# Substitutions in a minibinder against a Bacteroidaceae DUF3347 protein

A tyrosine flanked by lysines marks the binding site on the target, a DUF3347 domain-containing protein from Bacteroidaceae. The site is mostly helical, with an adjoining loop that carries a tryptophan.

Target sequence: MKKFGLTLVAALAFSASVLANGVNDSTTVAKWDGSINKAKLSKYLKLTVTQKEEVADICDYFQEQMKTANRSTKNADQKVRNAVYGNLKLMKETLDEKQYAKYVRLMALTLNNKGINVEK

Starting 72-residue minibinder: SELIKAFEQFFVAYYQNSSEEELNKWEEKKLKELRKNGMSEKNIQKAIRFSKYFRENDGEASDEYLKLLEEQ

Backbone model:
Amino acid sequence: MKKFGLTLVAALAFSASVLANGVNDSTTVAKWDGSINKAKLSKYLKLTVTQKEEVADICDYFQEQMKTANRSTKNADQKVRNAVYGNLKLMKETLDEKQYAKYVRLMALTLNNKGINVEK
Amino acid sequence: SELIKAFEQFFVAYYQNSSEEELNKWEEKKLKELRKNGMSEKNIQKAIRFSKYFRENDGEASDEYLKLLEEQ
């Protein structure tokens, strides 16, 4: 059992008990491009100066991966899953345990709000 | 519940928007939608207080929000 998969599943299970059916139905909403406000994220996680730079790079990479997934006509779901799990892995390497738990919670709620399911 | 779903949407919107003006516009549209879908004015006021609380606390209200879920 992979540690990223367990953590993400636990976070999604926590959110799922609240939402039951988190699919958003908007007729004009574009897919999520992976953006998160970096300044607010930095305050929320209480990032050090070094962590701010690393997290900003990780967020930029994630946005590129999500934009690529959103342009895809095939395997878009798998590309989204790869982008999300890769992002969590990189964040885990950069963030301490408390920071990472807060980040996973934010990611899980955002995915649920956007109707994105990353479970296999 | 619908109120808890609204709290989570406000939490996510906070981190998705860069400015207070964009958040205010988003919040106004969301509250209008919730009223149209039948949310009581009492619950609308709870959603407003929750949003204000965590905008004033730089998102720390997210932890207290989750604690409230656990208390149910």
């Amino acid at each position: 059992m992979k540690k990223f998969g367990l953590t993400l599943v636990a976070a999604l299970a926590f959110s799922a008990s609240v939402l039951a059916n988190g699919v958003n139905d908007s007729t004009t909403v574009a897919k999520w491009d992976g953006s998160i406000n970096k300044a607010k994220l930095s305050k929320y996680l209480k990032l050090t100066v070094t962590q701010k730079e690393e997290v900003a790079d990780i967020c930029d990479y994630f946005q590129e991966q999500m934009k690529t997934a959103n342009r895809s006509t095939k395997n878009a779901d798998q590309k989204v899953r790869n982008a999300v799990y890769g992002n969590l892995k990189l964040m885990k390497e950069t963030l301490d345990e408390k920071q990472y738990a807060k980040y996973v919670r934010l990611m899980a709620l955002t995915l649920n709000n956007k109707g994105i399911n990353v479970e296999k | 519940s619908e109120l808890i779903k609204a709290f989570e949407q406000f939490f996510v919107a906070y981190y998705q928007n860069s400015s207070e003006e964009e958040l205010n516009k988003w919040e106004e549209k969301k509250l209008k939608e919730l009223r149209k879908n039948g949310m009581s004015e009492k619950n609308i006021q709870k959603a407003i207080r929750f949003s204000k609380y965590f905008r004033e606390n730089d998102g720390e209200a997210s932890d207290e929000y989750l604690k409230l879920l656990e208390e149910q």

All structures and binding effects here are computed, not measured, and may be mistaken.

At the start, the binder's first helix lays Phe11, Val12 and Tyr15 against a target surface that includes Tyr44, Leu106 and Leu109. Binder Gln16 hydrogen-bonds to the target loop, and binder Glu60 pairs with target Lys102. Each mutant is compared with the parent sequence, the best design up to that point.

## Asp63 to Glu

Glutamate in place of Asp63 leaves predicted binding unchanged and is not kept. Neither acid makes a lasting target contact from this position in helix 4. The binder shifts and its Asp58 gains a salt bridge to target Lys43, without evident benefit.

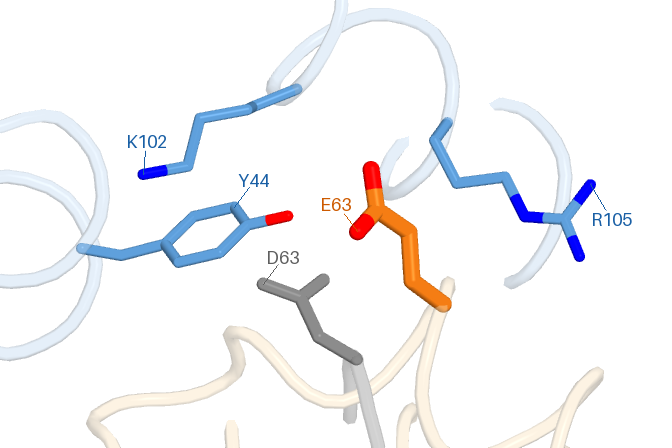
Glutamate (orange) in place of Asp63 (gray), with target Tyr44, Lys102 and Arg105 in blue. Each close-up shows one of several predicted models, with close polar atoms joined by dashes; the text counts only contacts that most of the models share.

## Tyr15 to Gln

With glutamine in place of Tyr15, the modelled interaction is about as strong, and the parent sequence stays. Glutamine still lies against target Tyr44 and Leu106 but loses the contact with Lys40 and the backbone hydrogen bond to Asn37. Binder Phe11 reaches target Tyr44 in the shifted pose, which may compensate.

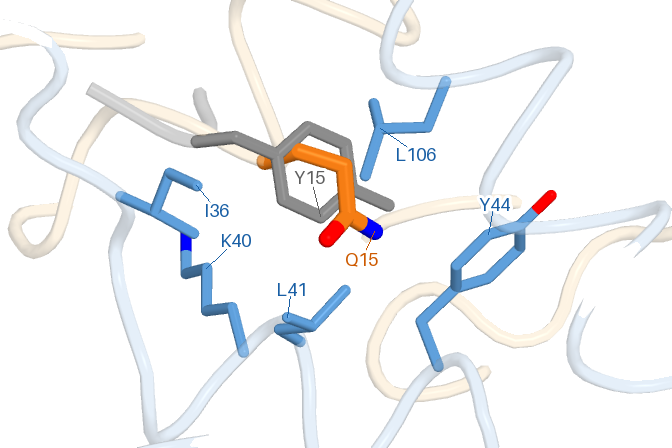
Glutamine in place of Tyr15, with target Lys40, Tyr44 and Leu106.

## Ser18 to Gly and Ala61 to Tyr

Glycine in place of Ser18, together with tyrosine in place of Ala61, gives a better predicted binder. Both loop substitutions are carried forward. Position 18 gives up a hydrogen bond to target Asn37, while Tyr61 rests against target Arg105 and hydrogen-bonds to it, where alanine had no stable contact. The pose shifts, bringing binder Phe11 onto target Tyr44. The new contacts plausibly help, but neither substitution is tested alone.

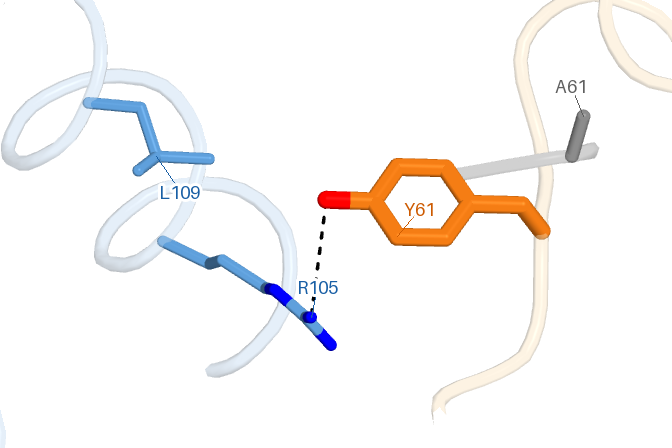
Tyrosine in place of Ala61, with target Arg105 and Leu109.

## Gln16 to Glu

The mutant with glutamate in place of Gln16 is predicted to bind more weakly and is dropped. The binder moves, trading a hydrogen bond to the backbone of target Ser35 for a salt bridge to Lys114. Glutamate lacks the amide's hydrogen-bond donor, and its charge pairing apparently falls short as a replacement.

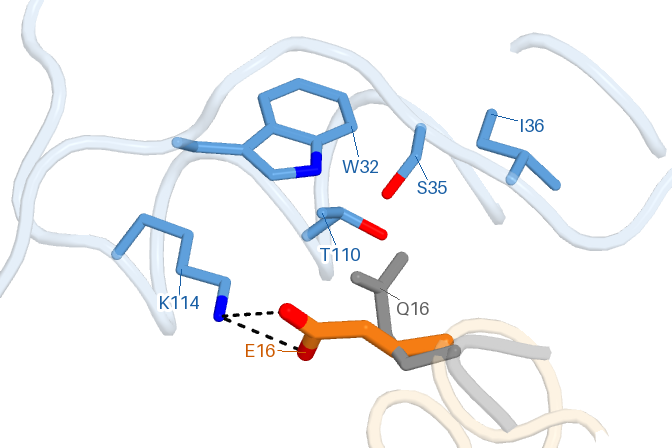
Glutamate in place of Gln16, with target Trp32, Ser35 and Lys114.

## Tyr15 to Phe

Phenylalanine in place of Tyr15 makes the modelled interaction much stronger and enters the parent sequence. Both residues sit against target Lys40, Tyr44 and Leu106 and share the backbone hydrogen bond to Asn37, so the contacts do not explain the gain. One inference is that this largely nonpolar pocket poorly accommodates tyrosine's hydroxyl, which is costly to bury without a partner.

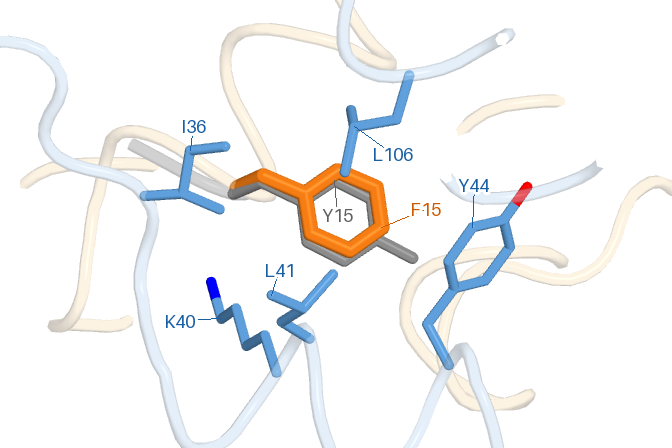
Phenylalanine in place of Tyr15, with target Ile36, Lys40, Leu41, Tyr44 and Leu106.

## Glu60 to Trp

Tryptophan in place of Glu60 yields a poorer predicted binder and is not retained. The ring lies against target Tyr44 and Lys102, but the salt bridge to Lys102 disappears. Target Arg105 also loses its hydrogen bond to binder Tyr61 and pairs with binder Asp63. The new contacts seem not to repay those lost.

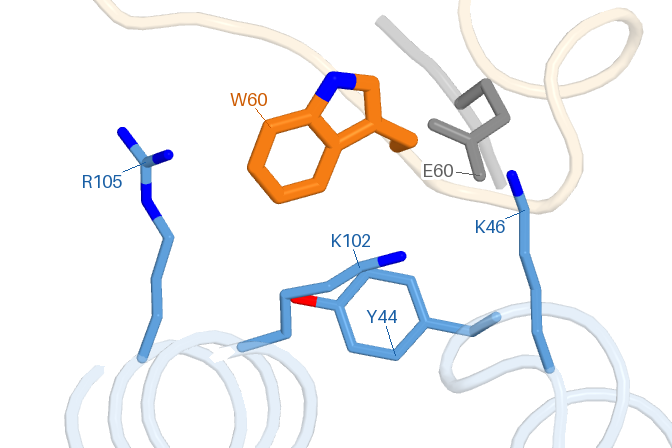
Tryptophan in place of Glu60, with target Tyr44, Lys102 and Arg105.

## Phe15 to Leu and Glu60 to Asp

Leucine in place of Phe15 and aspartate in place of Glu60 together leave predicted binding level, so neither is adopted. Leucine keeps the packing against target Lys40, Tyr44 and Leu106, though not the backbone bond to Asn37, and aspartate preserves the salt bridge to target Lys102. Both conserve the side chain's general character, although new bonds from binder Tyr61 and Asp63 to target Arg105 could mask a cost.

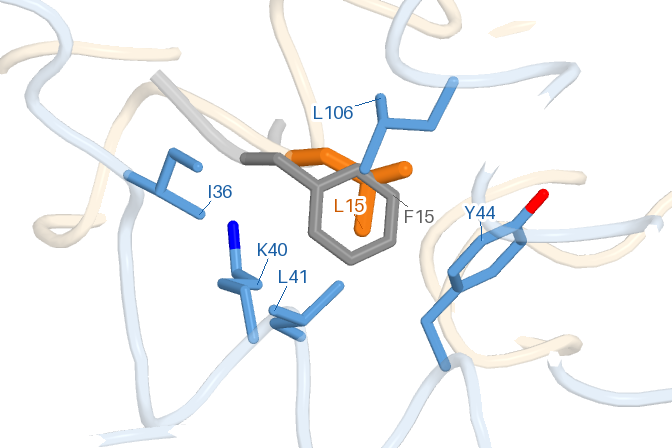
Leucine in place of Phe15, with target Lys40, Tyr44 and Leu106.

## Phe15 to Ile and Gly59 to Met

With isoleucine in place of Phe15 and methionine in place of Gly59, the mutant is predicted to bind far more weakly and is discarded. It cannot be placed reliably on the target, so its contacts are unknown. Isoleucine branches next to the backbone and may fit the pocket badly, or methionine may crowd a loop where glycine only grazes target Tyr44.

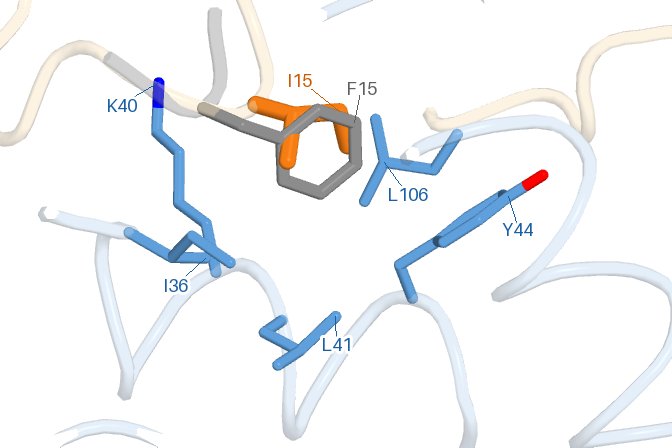
Isoleucine in place of Phe15, with target Leu41, Tyr44 and Leu106.

## Gln16 to Asp

Aspartate in place of Gln16 has no clear effect on predicted binding, and glutamine stays. A salt bridge to target Lys114 replaces hydrogen bonds to Trp32 and the Ser35 backbone. Glutamate forms the same bridge in an earlier parent sequence yet fares worse, a difference the contacts leave unexplained.

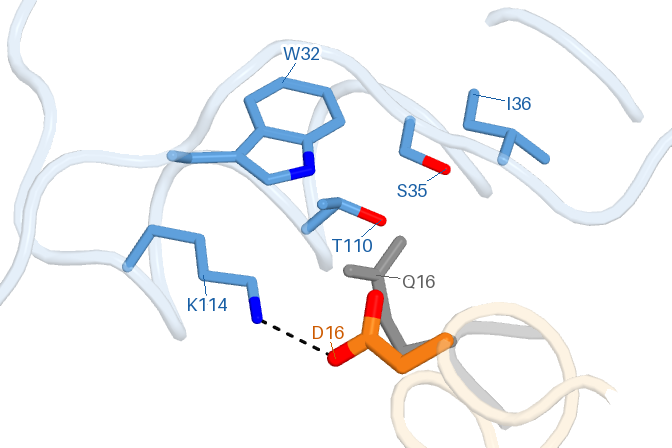
Aspartate in place of Gln16, with target Trp32, Ser35 and Lys114.

## Phe54 to Ile

The mutant carrying isoleucine in place of Phe54 is predicted to bind more tightly and becomes the parent sequence. This position in helix 3 has no persistent target contact before or after, so contacts offer no explanation. The effect may be indirect, perhaps through the packing of the binder's own helices.

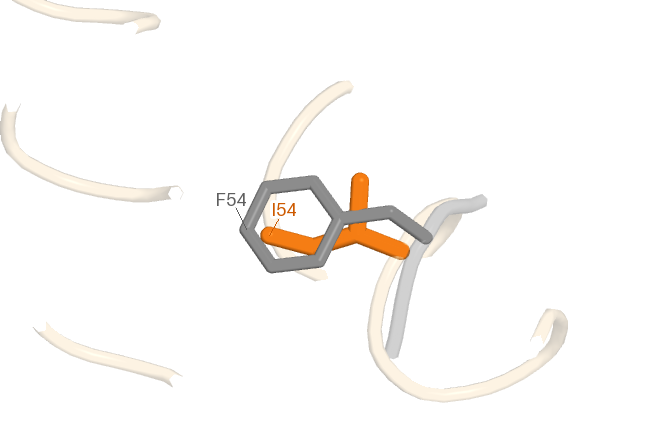
Isoleucine in place of Phe54, with no target residue near enough to show.

## Gln16 to Glu and Leu66 to Phe

Combining glutamate in place of Gln16 with phenylalanine in place of Leu66 weakens the modelled interaction, and both are set aside. Glu16 again pairs with target Lys114 at the expense of hydrogen bonding to the target loop, and binder Phe15 loses touch with target Leu41. Position 66, in helix 4, holds no steady contact either way. The earlier single mutant makes glutamate the likelier cause.

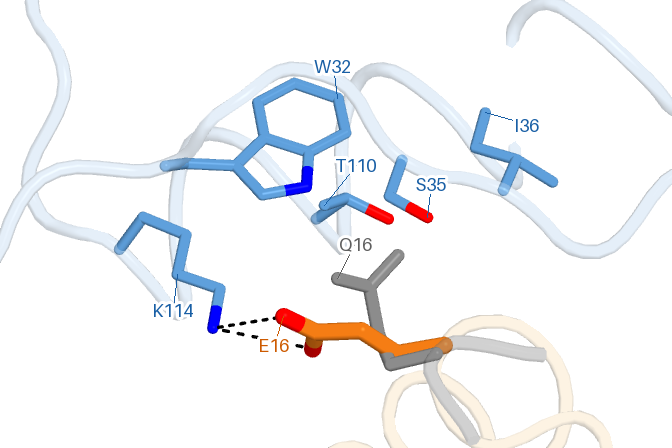
Glutamate in place of Gln16, with target Trp32, Ser35 and Lys114.

## Phe15 to Val

Valine in place of Phe15 gives a far poorer predicted binder and is rejected. Phenylalanine touches target Lys40, Leu41, Tyr44 and Leu106, whereas valine reaches only Leu106 and loses the backbone bond to Asn37. Neighboring binder Gln16 also loses both its hydrogen bonds. Valine appears too short to fill the pocket, and it shares the beta branching of isoleucine.

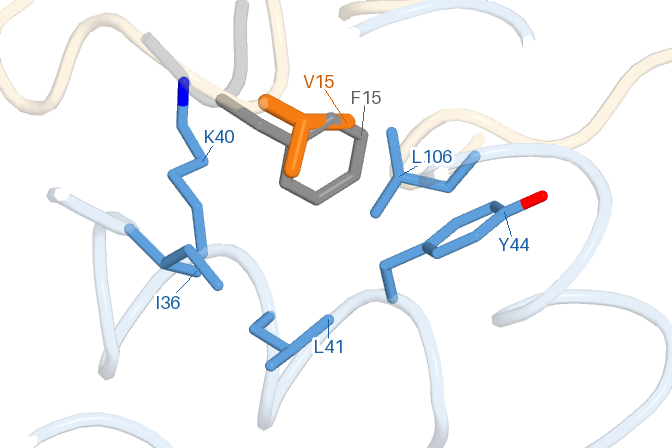
Valine in place of Phe15, with target Lys40, Leu41, Tyr44 and Leu106.

## Gln16 to Trp

The modelled interaction gets weaker with tryptophan in place of Gln16, so the parent sequence stands. The hydrogen bonds to target Trp32 and Ser35 vanish, and the ring merely brushes Trp32 and Thr110. It is probably too bulky to settle against this edge of the site.

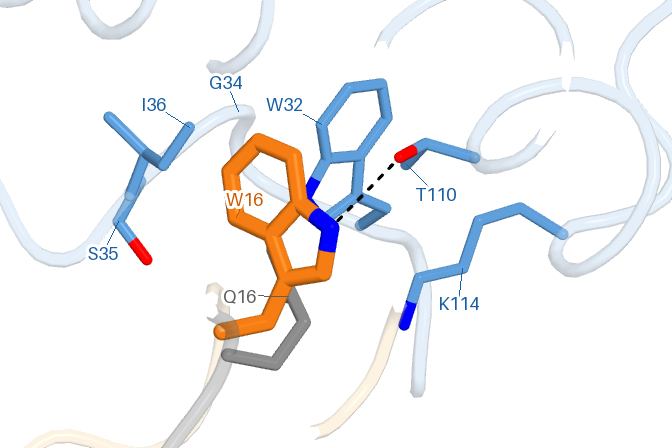
Tryptophan in place of Gln16, with target Trp32, Ser35 and Thr110.

## Gln16 to Ile

Isoleucine in place of Gln16 gives a comparable predicted binder and is not taken up. The same two hydrogen bonds go, but isoleucine nestles against target Thr110, which may offset them. Nearby, a backbone bond from binder Gly18 to target Asn37 appears as one from binder Asn17 to target Lys40 is lost.

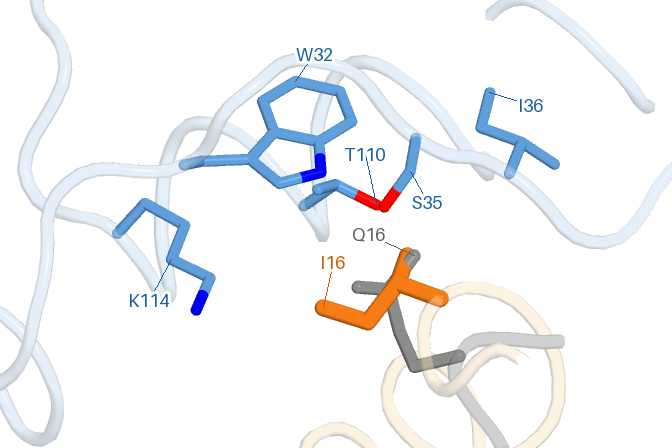
Isoleucine in place of Gln16, with target Trp32, Ser35 and Thr110.

## Arg49 to Glu and Tyr65 to Phe

Predicted binding holds steady with glutamate in place of Arg49 and phenylalanine in place of Tyr65, and neither is kept. These positions, in helices 3 and 4, make no lasting target contact in either form, consistent with the neutral result.

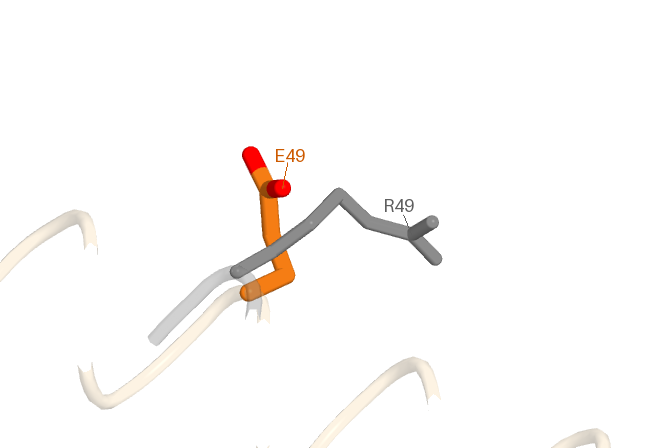
Glutamate in place of Arg49, with no target residue near enough to show.

## Glu8 to Asp and Val12 to Met

Aspartate in place of Glu8, with methionine in place of Val12, leaves the modelled interaction much as it is, and the parent sequence remains. Asp8 stays against target Leu109 and adds a backbone hydrogen bond to Asn113. Met12 keeps target Thr110 and Asn113 but exchanges Leu109 for Lys114. Gains and losses along helix 1 may cancel.

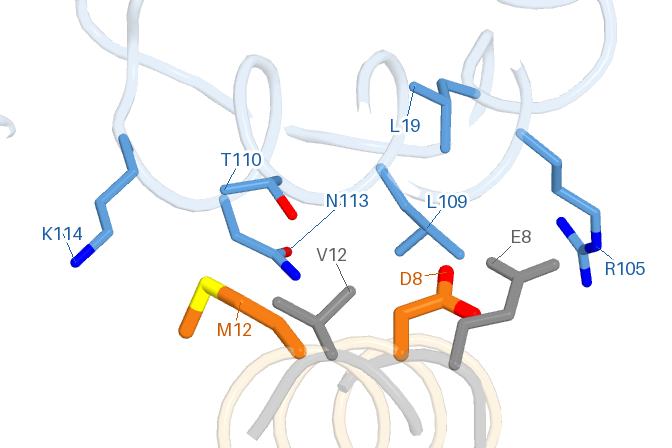
Methionine in place of Val12 and aspartate in place of Glu8, with target Leu109, Thr110, Asn113 and Lys114.

## Gln9 to Met and Glu60 to Arg

The mutant with methionine in place of Gln9 and arginine in place of Glu60 is predicted to bind about equally well and is not carried forward. Either residue at position 9 only skims target Asn113. Arg60 forfeits the salt bridge to target Lys102 but hydrogen-bonds to the backbone of Lys43 and Tyr44. These bonds may balance both that loss and the nearby positive charge of target Lys46.

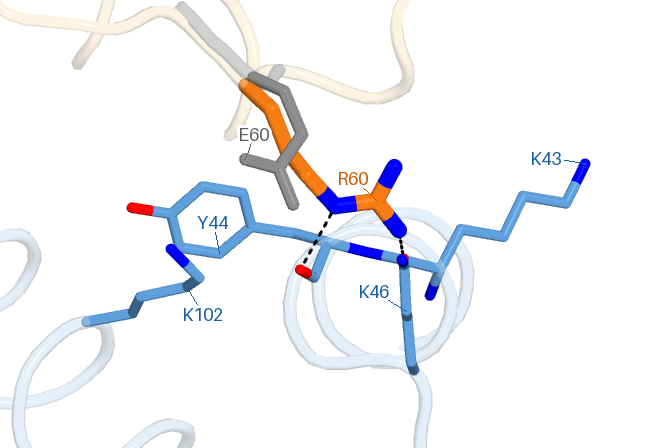
Arginine in place of Glu60, with target Lys43, Tyr44, Lys46 and Lys102.

## The resulting design and the target's preferences

Best design of the series: SELIKAFEQFFVAYFQNGSEEELNKWEEKKLKELRKNGMSEKNIQKAIRFSKYIRENDGEYSDEYLKLLEEQ

It carries phenylalanine in place of Tyr15, glycine in place of Ser18, isoleucine in place of Phe54 and tyrosine in place of Ala61. It is predicted to bind far more tightly than the start, with a confidently modelled interface.

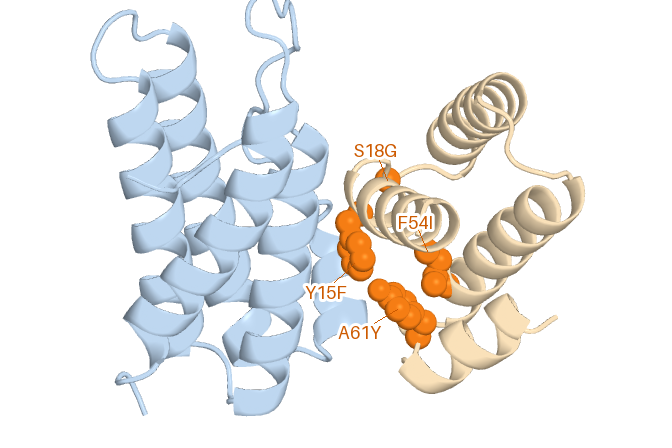
The final complex, with the target pale blue, the binder pale orange and side chains that differ from the start as orange spheres.

Above all, the predictions favor a large nonpolar side chain at binder position 15, among target Lys40, Leu41, Tyr44 and Leu106. Phenylalanine serves well, and leucine is tolerated in a double mutant. Tyrosine and glutamine are less favorable, while valine, and probably isoleucine, should be avoided. Binder Phe11 and Val12 extend this nonpolar face over target Leu109.

Around that center, the predictions favor polar contacts of modest bulk at binder positions 16 and 60. Gln16 bonds to target Trp32 and Ser35; aspartate or isoleucine can stand in, but glutamate and tryptophan weaken predicted binding. Glu60 pairs with target Lys102; aspartate and arginine are tolerated in double mutants, whereas tryptophan is disfavored. The predictions also favor binder Tyr61, which reaches target Arg105, in combination with binder Gly18, and isoleucine over phenylalanine at position 54, outside the contact surface.